Scientist: The target is a virion-associated phage protein: MSAASNYTEDNVINALLRGIPFPLPNKTYISLHTADPGDTGAGEVKLTDWPGYVRRAAEGDAGAIGDGWAPPNDGVSTLLKQVLYPMMNGASAVTITHFGIWDAANGGNYLCGASLYSSRTLNPGDVFVFDVASLTVRML

The starting binder is an antibody Fv: VH: QITLKESGPTLVKPTQTLTLTCTVSGFSVAKSVIHWIRQPPGKALEWLGVIDVLDYKTYNAAFMSRLTITKDNSKNQVVLTMNNMDPVDTATYYCARLGESELKEHYWGQGTLVTVSS VL: DIQMTQSPSSLSASVGDRVTITCKASQDVDRSLAWYQQKPGKAPKLLIYDASKRATGVPDRFSGSGYGTDFTFTISSLQPEDIATYFCQQLRSFPFTFGQGTKLEIK

Computed backbone of the complex, before any changes:
């Protein structure tokens, strides 16, 4: 289940009702969260807990916007490529409960997010991956 | 009881190499993420770098050409080496365990002042 | 690098006063912001993490708020032992960066 951010909701209203185009991301970056991102993308993994953590583009390093997500069917899109995160290099376990999508690798605008189908606890040395089709984004 | 203690020379001449040792007790550096941070007298703190549980290092780009951080797990120590010291590098140097959750406490060493002068 | 701009640089207040210090980040740091207290000759002490959460053992008079680029640190009722320098730190991206500090004195 996915929830749009305040930024996304405002841009949709602007595009549909006010004639202001929704700015296109160059890529869609997937963040990992230990708590519900809410409307603003809160709860993202902290560098003090996982120093090697980075957001990963759904399109991959060489891909472009459009390469990472299936064409929508009835408002639902699914992940097209495997997304691999750096090995967990923090001192203590990190439990991932949600994901988020951003228009930038750092900072940027939070677009939408959802809970994972099941949470994942990462111990030091573990590798986290989203397999093909393991994520769905649903708007409404 | 958790402690971090920095040790090494307090006076270094320009162009020399500084070596500081962070000796840790109460937890294992092998299972820890340890940061180095310095504070020039009367100025803001500067983050220097970090070494993680996999022994990977991330350095502040401003210092990375002359900075090395290593661990010795058998001695429970983290070592900072900084080449080509200059008077502007005069600062108190800290090693720290940075924790941001209510489950992890945040610990700094007491710091050691290193003066760089002729 | 993310620059942290802190204000004021110094502040003088009376016991019991409400004290407010602000910190601005040059880029969005979300909630990844900490506030520290440092007394002369001592290592920094963490007061606030995640922008608004108090560290273990920190009195309720210390609080933080903010999100994104604009952050506020507040001491609700200043006590004599609160004489120190206070500074913020962003922890969103390496290198971690710190504000220049606010020196707080009691009138």
């Amino acid at each position: 289940m996915s929830a749009a951010s305040n930024y996304t909701e405002d841009n949709v209203i602007n595009a549909l009702l006010r004639g202001i185009p929704f700015p296109l991301p160059n890529k869609t970056y997937i963040s990992l969260h230990t708590a519900d991102p809410g409307d603003t993308g809160a709860g993202e993994v902290k560098l003090t807990d996982w120093p090697g953590y980075v957001r990963r583009a759904a399109e991959g390093d060489a891909g472009a916007i459009g390469d990472g997500w299936a064409p929508p069917n009835d408002g639902v899109s699914t992940l097209l490529k495997q997304v691999l995160y750096p090995m967990m290099n923090g001192a203590s376990a990190v439990t991932i409960t949600h994901f988020g999508i951003w228009d930038a690798a750092n900072g940027g605008n939070y677009l939408c997010g959802a809970s994972l189908y099941s949470s994942r606890t990462l111990n030091p040395g573990d590798v986290f991956v989203f397999d093909v089709a393991s994520l769905t984004v649903r708007m409404l | 009881q958790i402690t971090l203690k920095e040790s090494g020379p307090t006076l270094v001449k320009p162009t020399q190499t500084l070596t500081l040792t962070c000796t840790v007790s109460g937890f294992s550096v092998a299972k820890s993420v340890i940061h180095w941070i310095r504070q020039p007298p009367g100025k803001a703190l500067e983050w220097l770098g970090v070494i993680d549980v996999l022994d990977y290092k991330t350095y502040n780009a401003a210092f990375m050409s002359r900075l090395t951080i290593t661990k010795d797990n058998s001695k429970n120590q983290v070592v900072l080496t900084m080449n080509n010291m200059d008077p502007v590098d005069t600062a108190t140097y800290y090693c720290a365990r940075l924790g941001e959750s209510e489950l992890k406490e945040h610990y700094w060493g007491q710091g050691t002042l290193v003066t760089v002068s002729s | 690098d993310i620059q942290m701009t802190q204000s004021p640089s110094s502040l003088s207040a009376s016991v019991g006063d409400r004290v407010t210090i602000t910190c601005k980040a040059s880029q969005d740091v979300d909630r990844s912001l900490a506030w520290y207290q440092q007394k002369p000759g001592k290592a920094p002490k963490l007061l606030i993490y995640d922008a608004s959460k108090r560290a273990t053992g920190v009195p309720d008079r210390f609080s933080g708020s903010g999100y994104g680029t604009d952050f506020t640190f507040t001491i609700s009722s200043l006590q004599p032992e609160d004489i120190a320098t206070y500074f913020c730190q962003q922890l969103r991206s390496f290198p971690f960066t710190f504000g220049q500090g606010t020196k707080l004195e009691i009138k």

Where do they meet?

Colleague: On target loops around E44 to P51 and M87 to A93. Binder residues carry H: or L: for the heavy or light chain, target residues have no prefix, and numbering is sequential along each chain. CDR-H2 lies against N89 and its neighbours, while CDR-L3 covers L47, T48 and P51. All structures and outcomes here are computed, not measured.

Scientist: The first round changes E to D at position H:100, in CDR-H3. How does that compare with the parent, our best design so far?

Colleague: The glutamate has no steady target contact. The variant is predicted to underperform the parent by a wide margin. It has no reliable pose, and the contacts don't explain why a shorter acid costs so much.

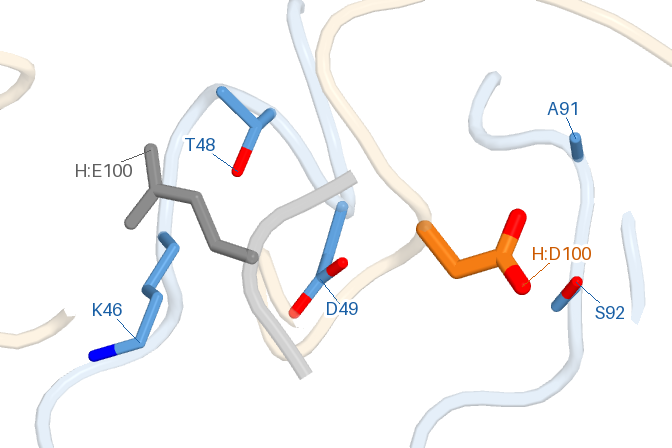
E to D at H:100, overlaid on the parent's pose, with the old side chain gray, the new one orange and target K46, T48, D49, A91 and S92 blue. Throughout, dashed lines are the polar contacts of just the one model drawn; the description keeps to bonds found in a majority of the models.

Scientist: Is F to L at position L:96 going to bind worse?

Colleague: This CDR-L3 ring rests on L47 and T48. Yes, far worse in the prediction, with no dependable placement. Leucine is still hydrophobic, but probably cannot cover the same surface.

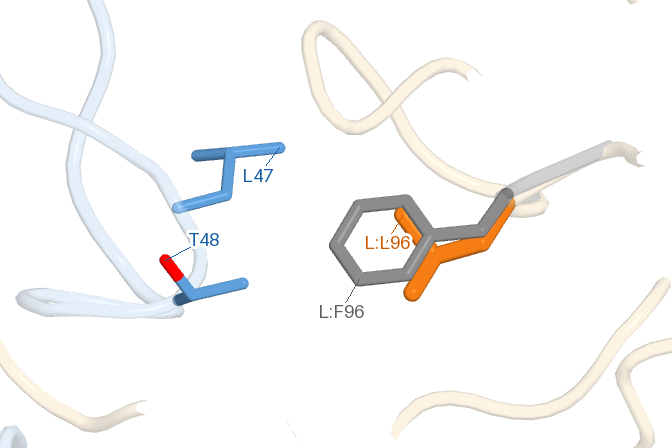
F to L at L:96, overlaid on the parent's pose beside target L47 and T48.

Scientist: Can I order F to L at position L:94 without worrying about losing binding?

Colleague: That phenylalanine lies against L47 and P51. No, predicted binding drops. The pose is uncertain, but aromatic rings stack well on proline, which leucine may be unable to imitate.

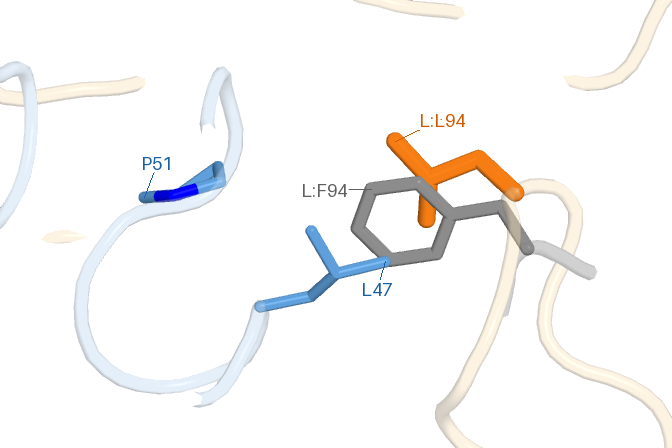
F to L at L:94, with target L47 and P51.

Scientist: Does R to W at position L:92 favour binding or disfavour it?

Colleague: This CDR-L3 arginine forms a salt bridge with E44, though it also sits near the positive R55. The prediction strongly disfavours the change and settles on no clear pose. Losing the partner for E44 probably outweighs any relief from repulsion.

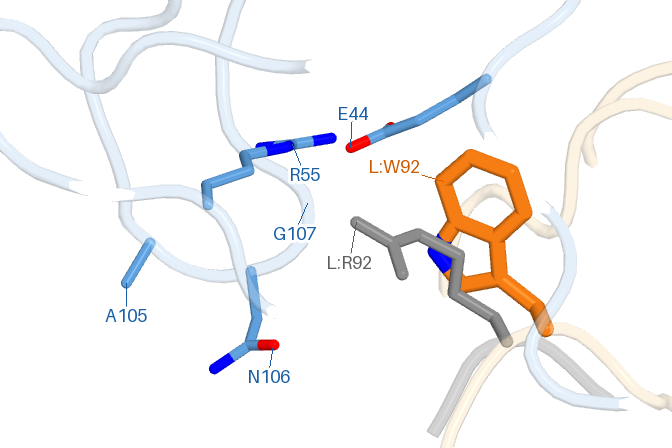
R to W at L:92, with target residues including E44 and R55.

Scientist: How does binding shift, if at all, with D to T at position L:30?

Colleague: The aspartate, in CDR-L1, only grazes G41 and A42. Predicted binding shifts sharply downward. No trustworthy pose emerges, and such faint contacts don't account for the loss.

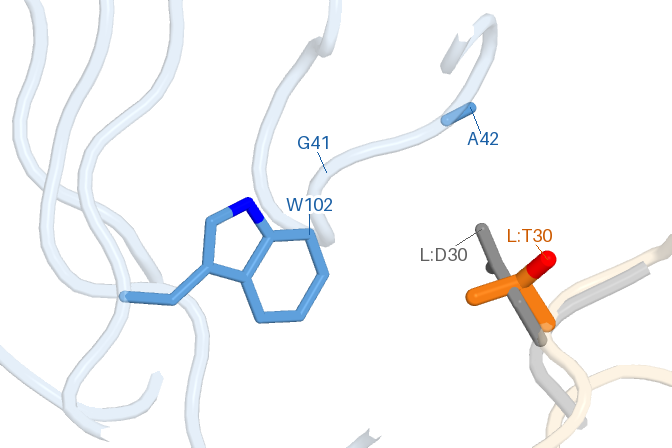
D to T at L:30, overlaid on the parent's pose near target G41, A42 and W102.

Scientist: Weigh L to G at position L:91 against the parent.

Colleague: This CDR-L3 leucine sits against T48. The variant is expected to fall far short of the parent, and its placement is unclear. Glycine removes the side chain that meets T48 and may also loosen the loop.

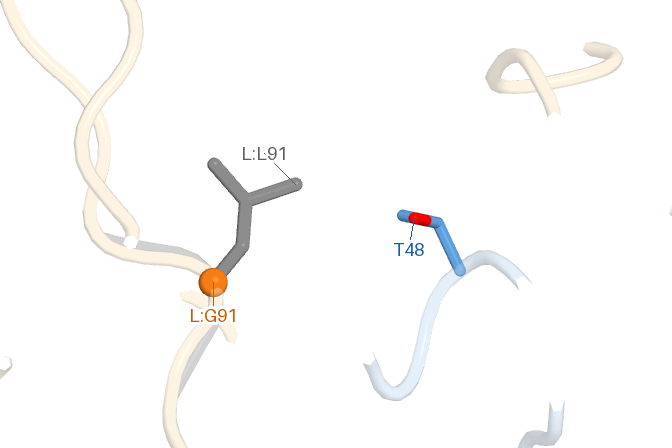
L to G at L:91, with target T48.

Scientist: Will R to Y at position L:92 bind worse?

Colleague: This again replaces the arginine paired with E44. Yes, much worse as modelled, with no convincing pose. Two aromatics now fare alike, suggesting that this spot suits a flexible, positive side chain.

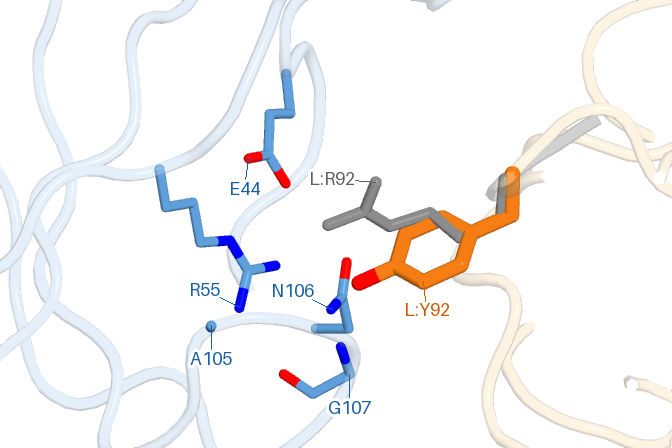
R to Y at L:92, overlaid on the parent's pose near target E44 and R55.

Scientist: Is V to H at position H:33 safe to order?

Colleague: The valine, in CDR-H1, nestles against P51 and G90. No, binding is predicted to drop steeply. The pose is unresolved, but histidine may be too large and polar for that spot.

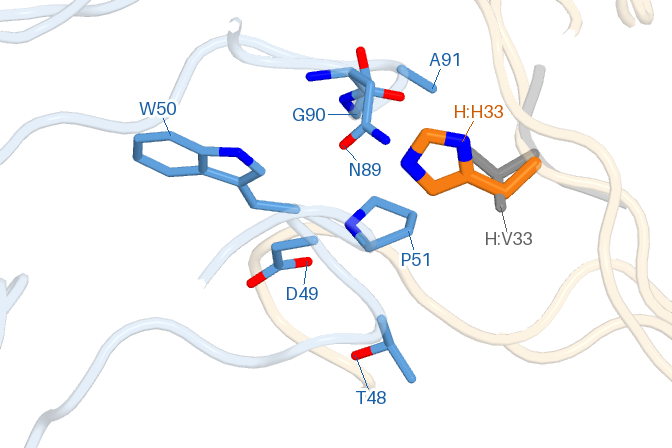
V to H at H:33, overlaid on the parent's pose among target residues including P51 and G90.

Scientist: Does S to D at position L:32 favour binding or disfavour it?

Colleague: This CDR-L1 serine makes no consistent contact. The prediction strongly favours the change, and the variant becomes the parent. The aspartate forms a salt bridge with K46. Elsewhere, H:V53 gains a backbone-to-backbone hydrogen bond with N89, while L:R92 bonds to the V45 backbone and is no longer close to R55. Pairing with the lysine probably helps seat both chains.

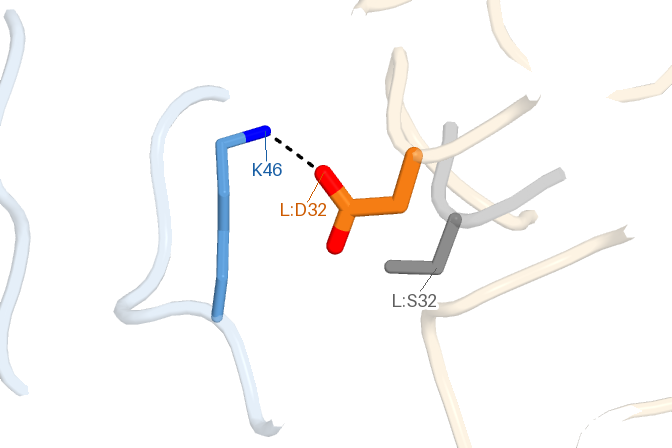
S to D at L:32, with target K46.

Scientist: Can you tell me how binding shifts with R to D at position L:31?

Colleague: That CDR-L1 arginine just brushes A42. Predicted binding doesn't appreciably shift, so the parent stays. Salt bridges form from L:D31 to K46 and from H:K104 to D49, but the backbone bond between H:V53 and N89 goes. The gains and loss may cancel.

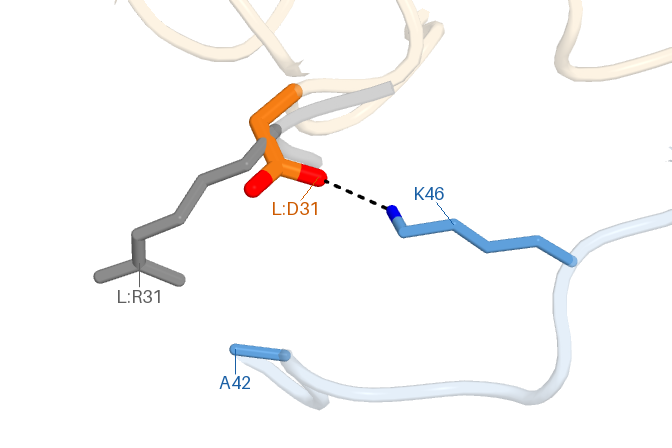
R to D at L:31, with target A42 and K46.

Scientist: How does L to D at position H:103 compare with the parent?

Colleague: This CDR-H3 leucine has no lasting contact with the target. The variant is predicted to outperform the parent and replaces it. The aspartate makes no steady contact either, but its neighbour H:E102 now rests on S92. The benefit may be indirect, through the loop's shape.

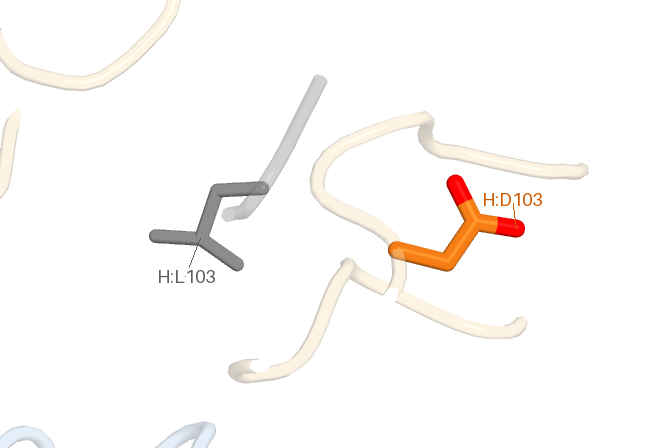
L to D at H:103, with the old binder overlaid on the new pose and no target residue near enough to draw.

Scientist: Is L to S at position H:98 going to bind worse?

Colleague: The leucine, early in CDR-H3, only skims T48. Yes, the computed result is far worse. Serine still skims T48, but hydrogen bonds vanish between H:V53 and N89, H:E100 and S92, and H:S101 and the A93 backbone. The leucine probably braces the loops that make them.

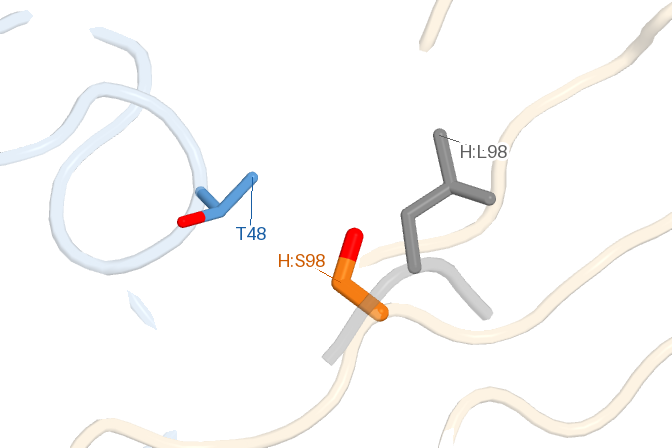
L to S at H:98, with target T48.

Scientist: This round combines E to D at position H:100 with R to D at position L:31. Can I order it without losing binding?

Colleague: In this parent, H:E100 hydrogen-bonds to S92 and L:R31 brushes A42. Yes, binding is predicted to improve, and both changes carry forward. H:D100 keeps the S92 bond, though close to the negative D49, while L:D31 pairs with K46 and H:E102 gains a hydrogen bond to S92. Meanwhile H:V33 leaves G90, and L:D30 loses its bond to the G43 backbone and sits near E44. Neither change helps alone in earlier parents, so the gain may depend on the pairing or the new background.

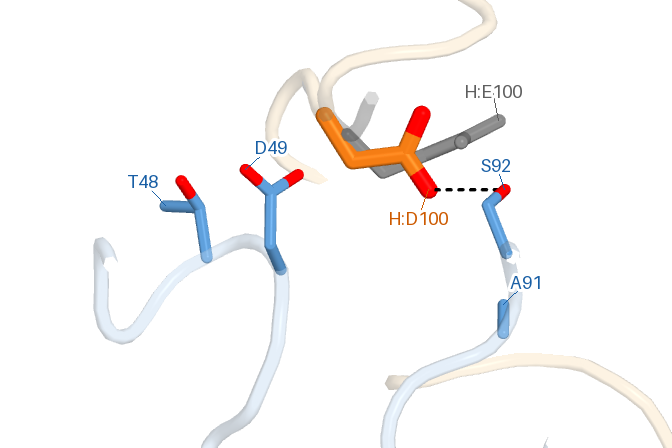
E to D at H:100, with target T48, D49, A91 and S92.

Scientist: Do K to I at position H:31 and D to Q at position L:32 together favour binding or disfavour it?

Colleague: H:K31, in CDR-H1, lightly touches A91, while L:D32 lies against K46 and forms a salt bridge with it. The prediction disfavours the pair. Isoleucine keeps the light touch, and glutamine still meets K46, but without charge pairing. L:D31 also loses its bridge, and L:R92 gives up its V45 bond and is near R55 again. I suspect the lost charge, though this round doesn't separate the two changes.

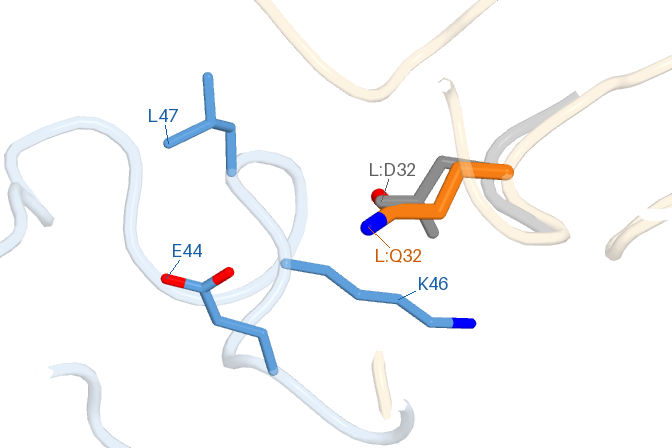
D to Q at L:32, with target E44, K46 and L47.

Scientist: What shift, if any, comes with D to S at position L:30?

Colleague: The aspartate now sits near the like-charged E44. There is essentially no predicted shift, so the parent stands. Serine makes no steady contact, suggesting that the repulsion costs little. Threonine's earlier result may reflect its branched shape or the different parent.

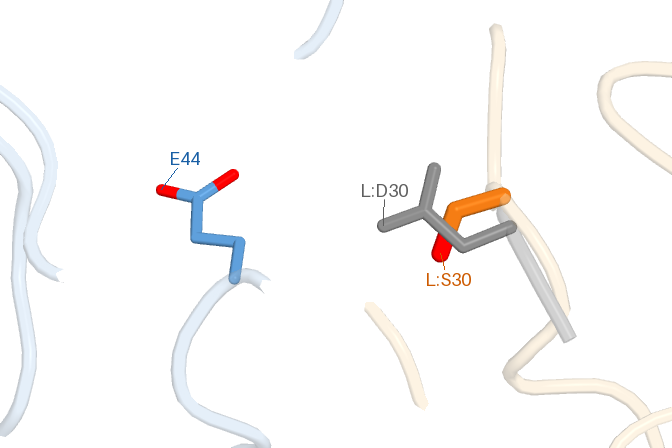
D to S at L:30, with target E44.

Scientist: Evaluate D to F at position L:31 against the parent.

Colleague: This aspartate forms a salt bridge with K46. The variant is expected to roughly match the parent, which we keep. Phenylalanine only grazes A42, and L:D32 no longer presses against K46. However, L:D30 leaves E44 to rest on A42 and hydrogen-bond to the G43 backbone, and framework L:Y67 bonds to T40. These contacts may make up for the lost bridge.

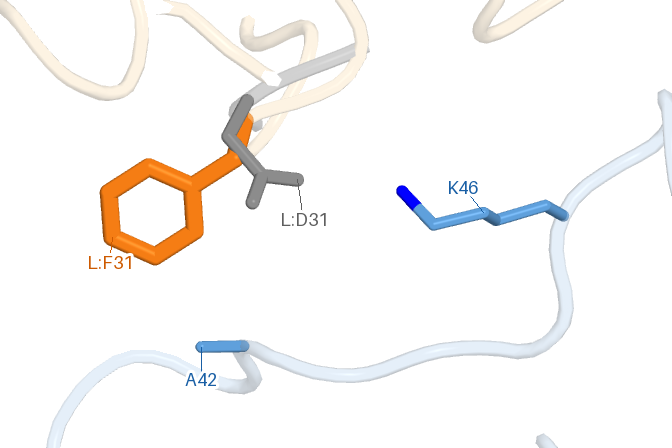
D to F at L:31, with target A42 and K46.

Scientist: Is L to W at position L:91 going to bind worse?

Colleague: The leucine still sits against T48. Yes, it is predicted to be far worse. Tryptophan reaches both K46 and T48, and H:V33 regains G90, so the contacts alone don't explain it. Given the glycine result, this position may need a medium-sized side chain.

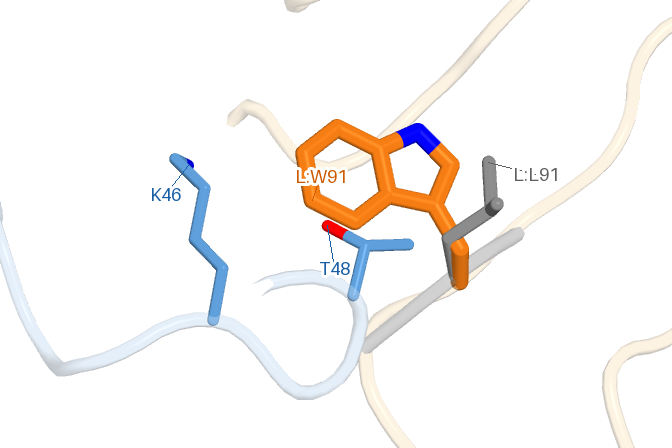
L to W at L:91, with target K46 and T48.

Scientist: Which design comes out best overall?

Colleague: The one from round thirteen: VH: QITLKESGPTLVKPTQTLTLTCTVSGFSVAKSVIHWIRQPPGKALEWLGVIDVLDYKTYNAAFMSRLTITKDNSKNQVVLTMNNMDPVDTATYYCARLGDSEDKEHYWGQGTLVTVSS VL: DIQMTQSPSSLSASVGDRVTITCKASQDVDDDLAWYQQKPGKAPKLLIYDASKRATGVPDRFSGSGYGTDFTFTISSLQPEDIATYFCQQLRSFPFTFGQGTKLEIK

It carries aspartates at H:100, H:103, L:31 and L:32. It is predicted to bind far better than the start, with a confidently modelled interface.

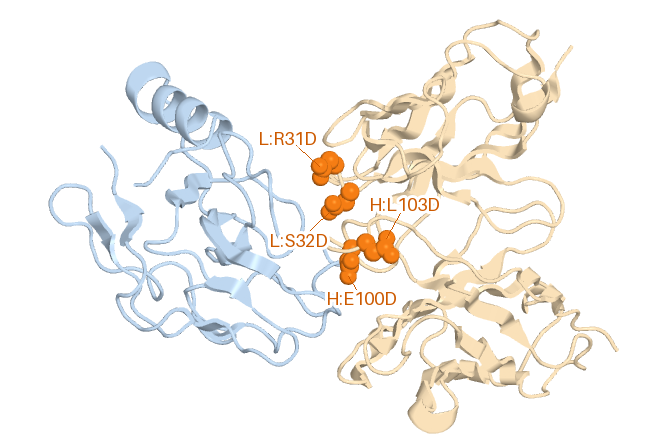
The final complex, with the target pale blue, the binder pale orange and side chains that differ from the start as orange spheres.

Scientist: So what does this target want from a binder?

Colleague: The predictions favour an acid facing K46, most clearly at L:32, while L:31 is more tolerant. Over L47, T48 and P51, they favour phenylalanines at L:94 and L:96 and leucine at L:91, with arginine at L:92 reaching E44 and the V45 backbone.

In the heavy chain, they favour a compact valine at H:33 against P51, a supporting leucine at H:98, and aspartate over leucine at H:103. Polar residues at H:100 to H:102 hydrogen-bond to D49 and S92. H:D52, H:V53 and H:L54 hold the N89 loop, though no round varies them.

Avoid aromatics at L:92, extremes of size at L:91, histidine at H:33, and shrinking either phenylalanine or H:L98. Treat H:100 and L:30 with care, since their predicted effects may depend on the surrounding design.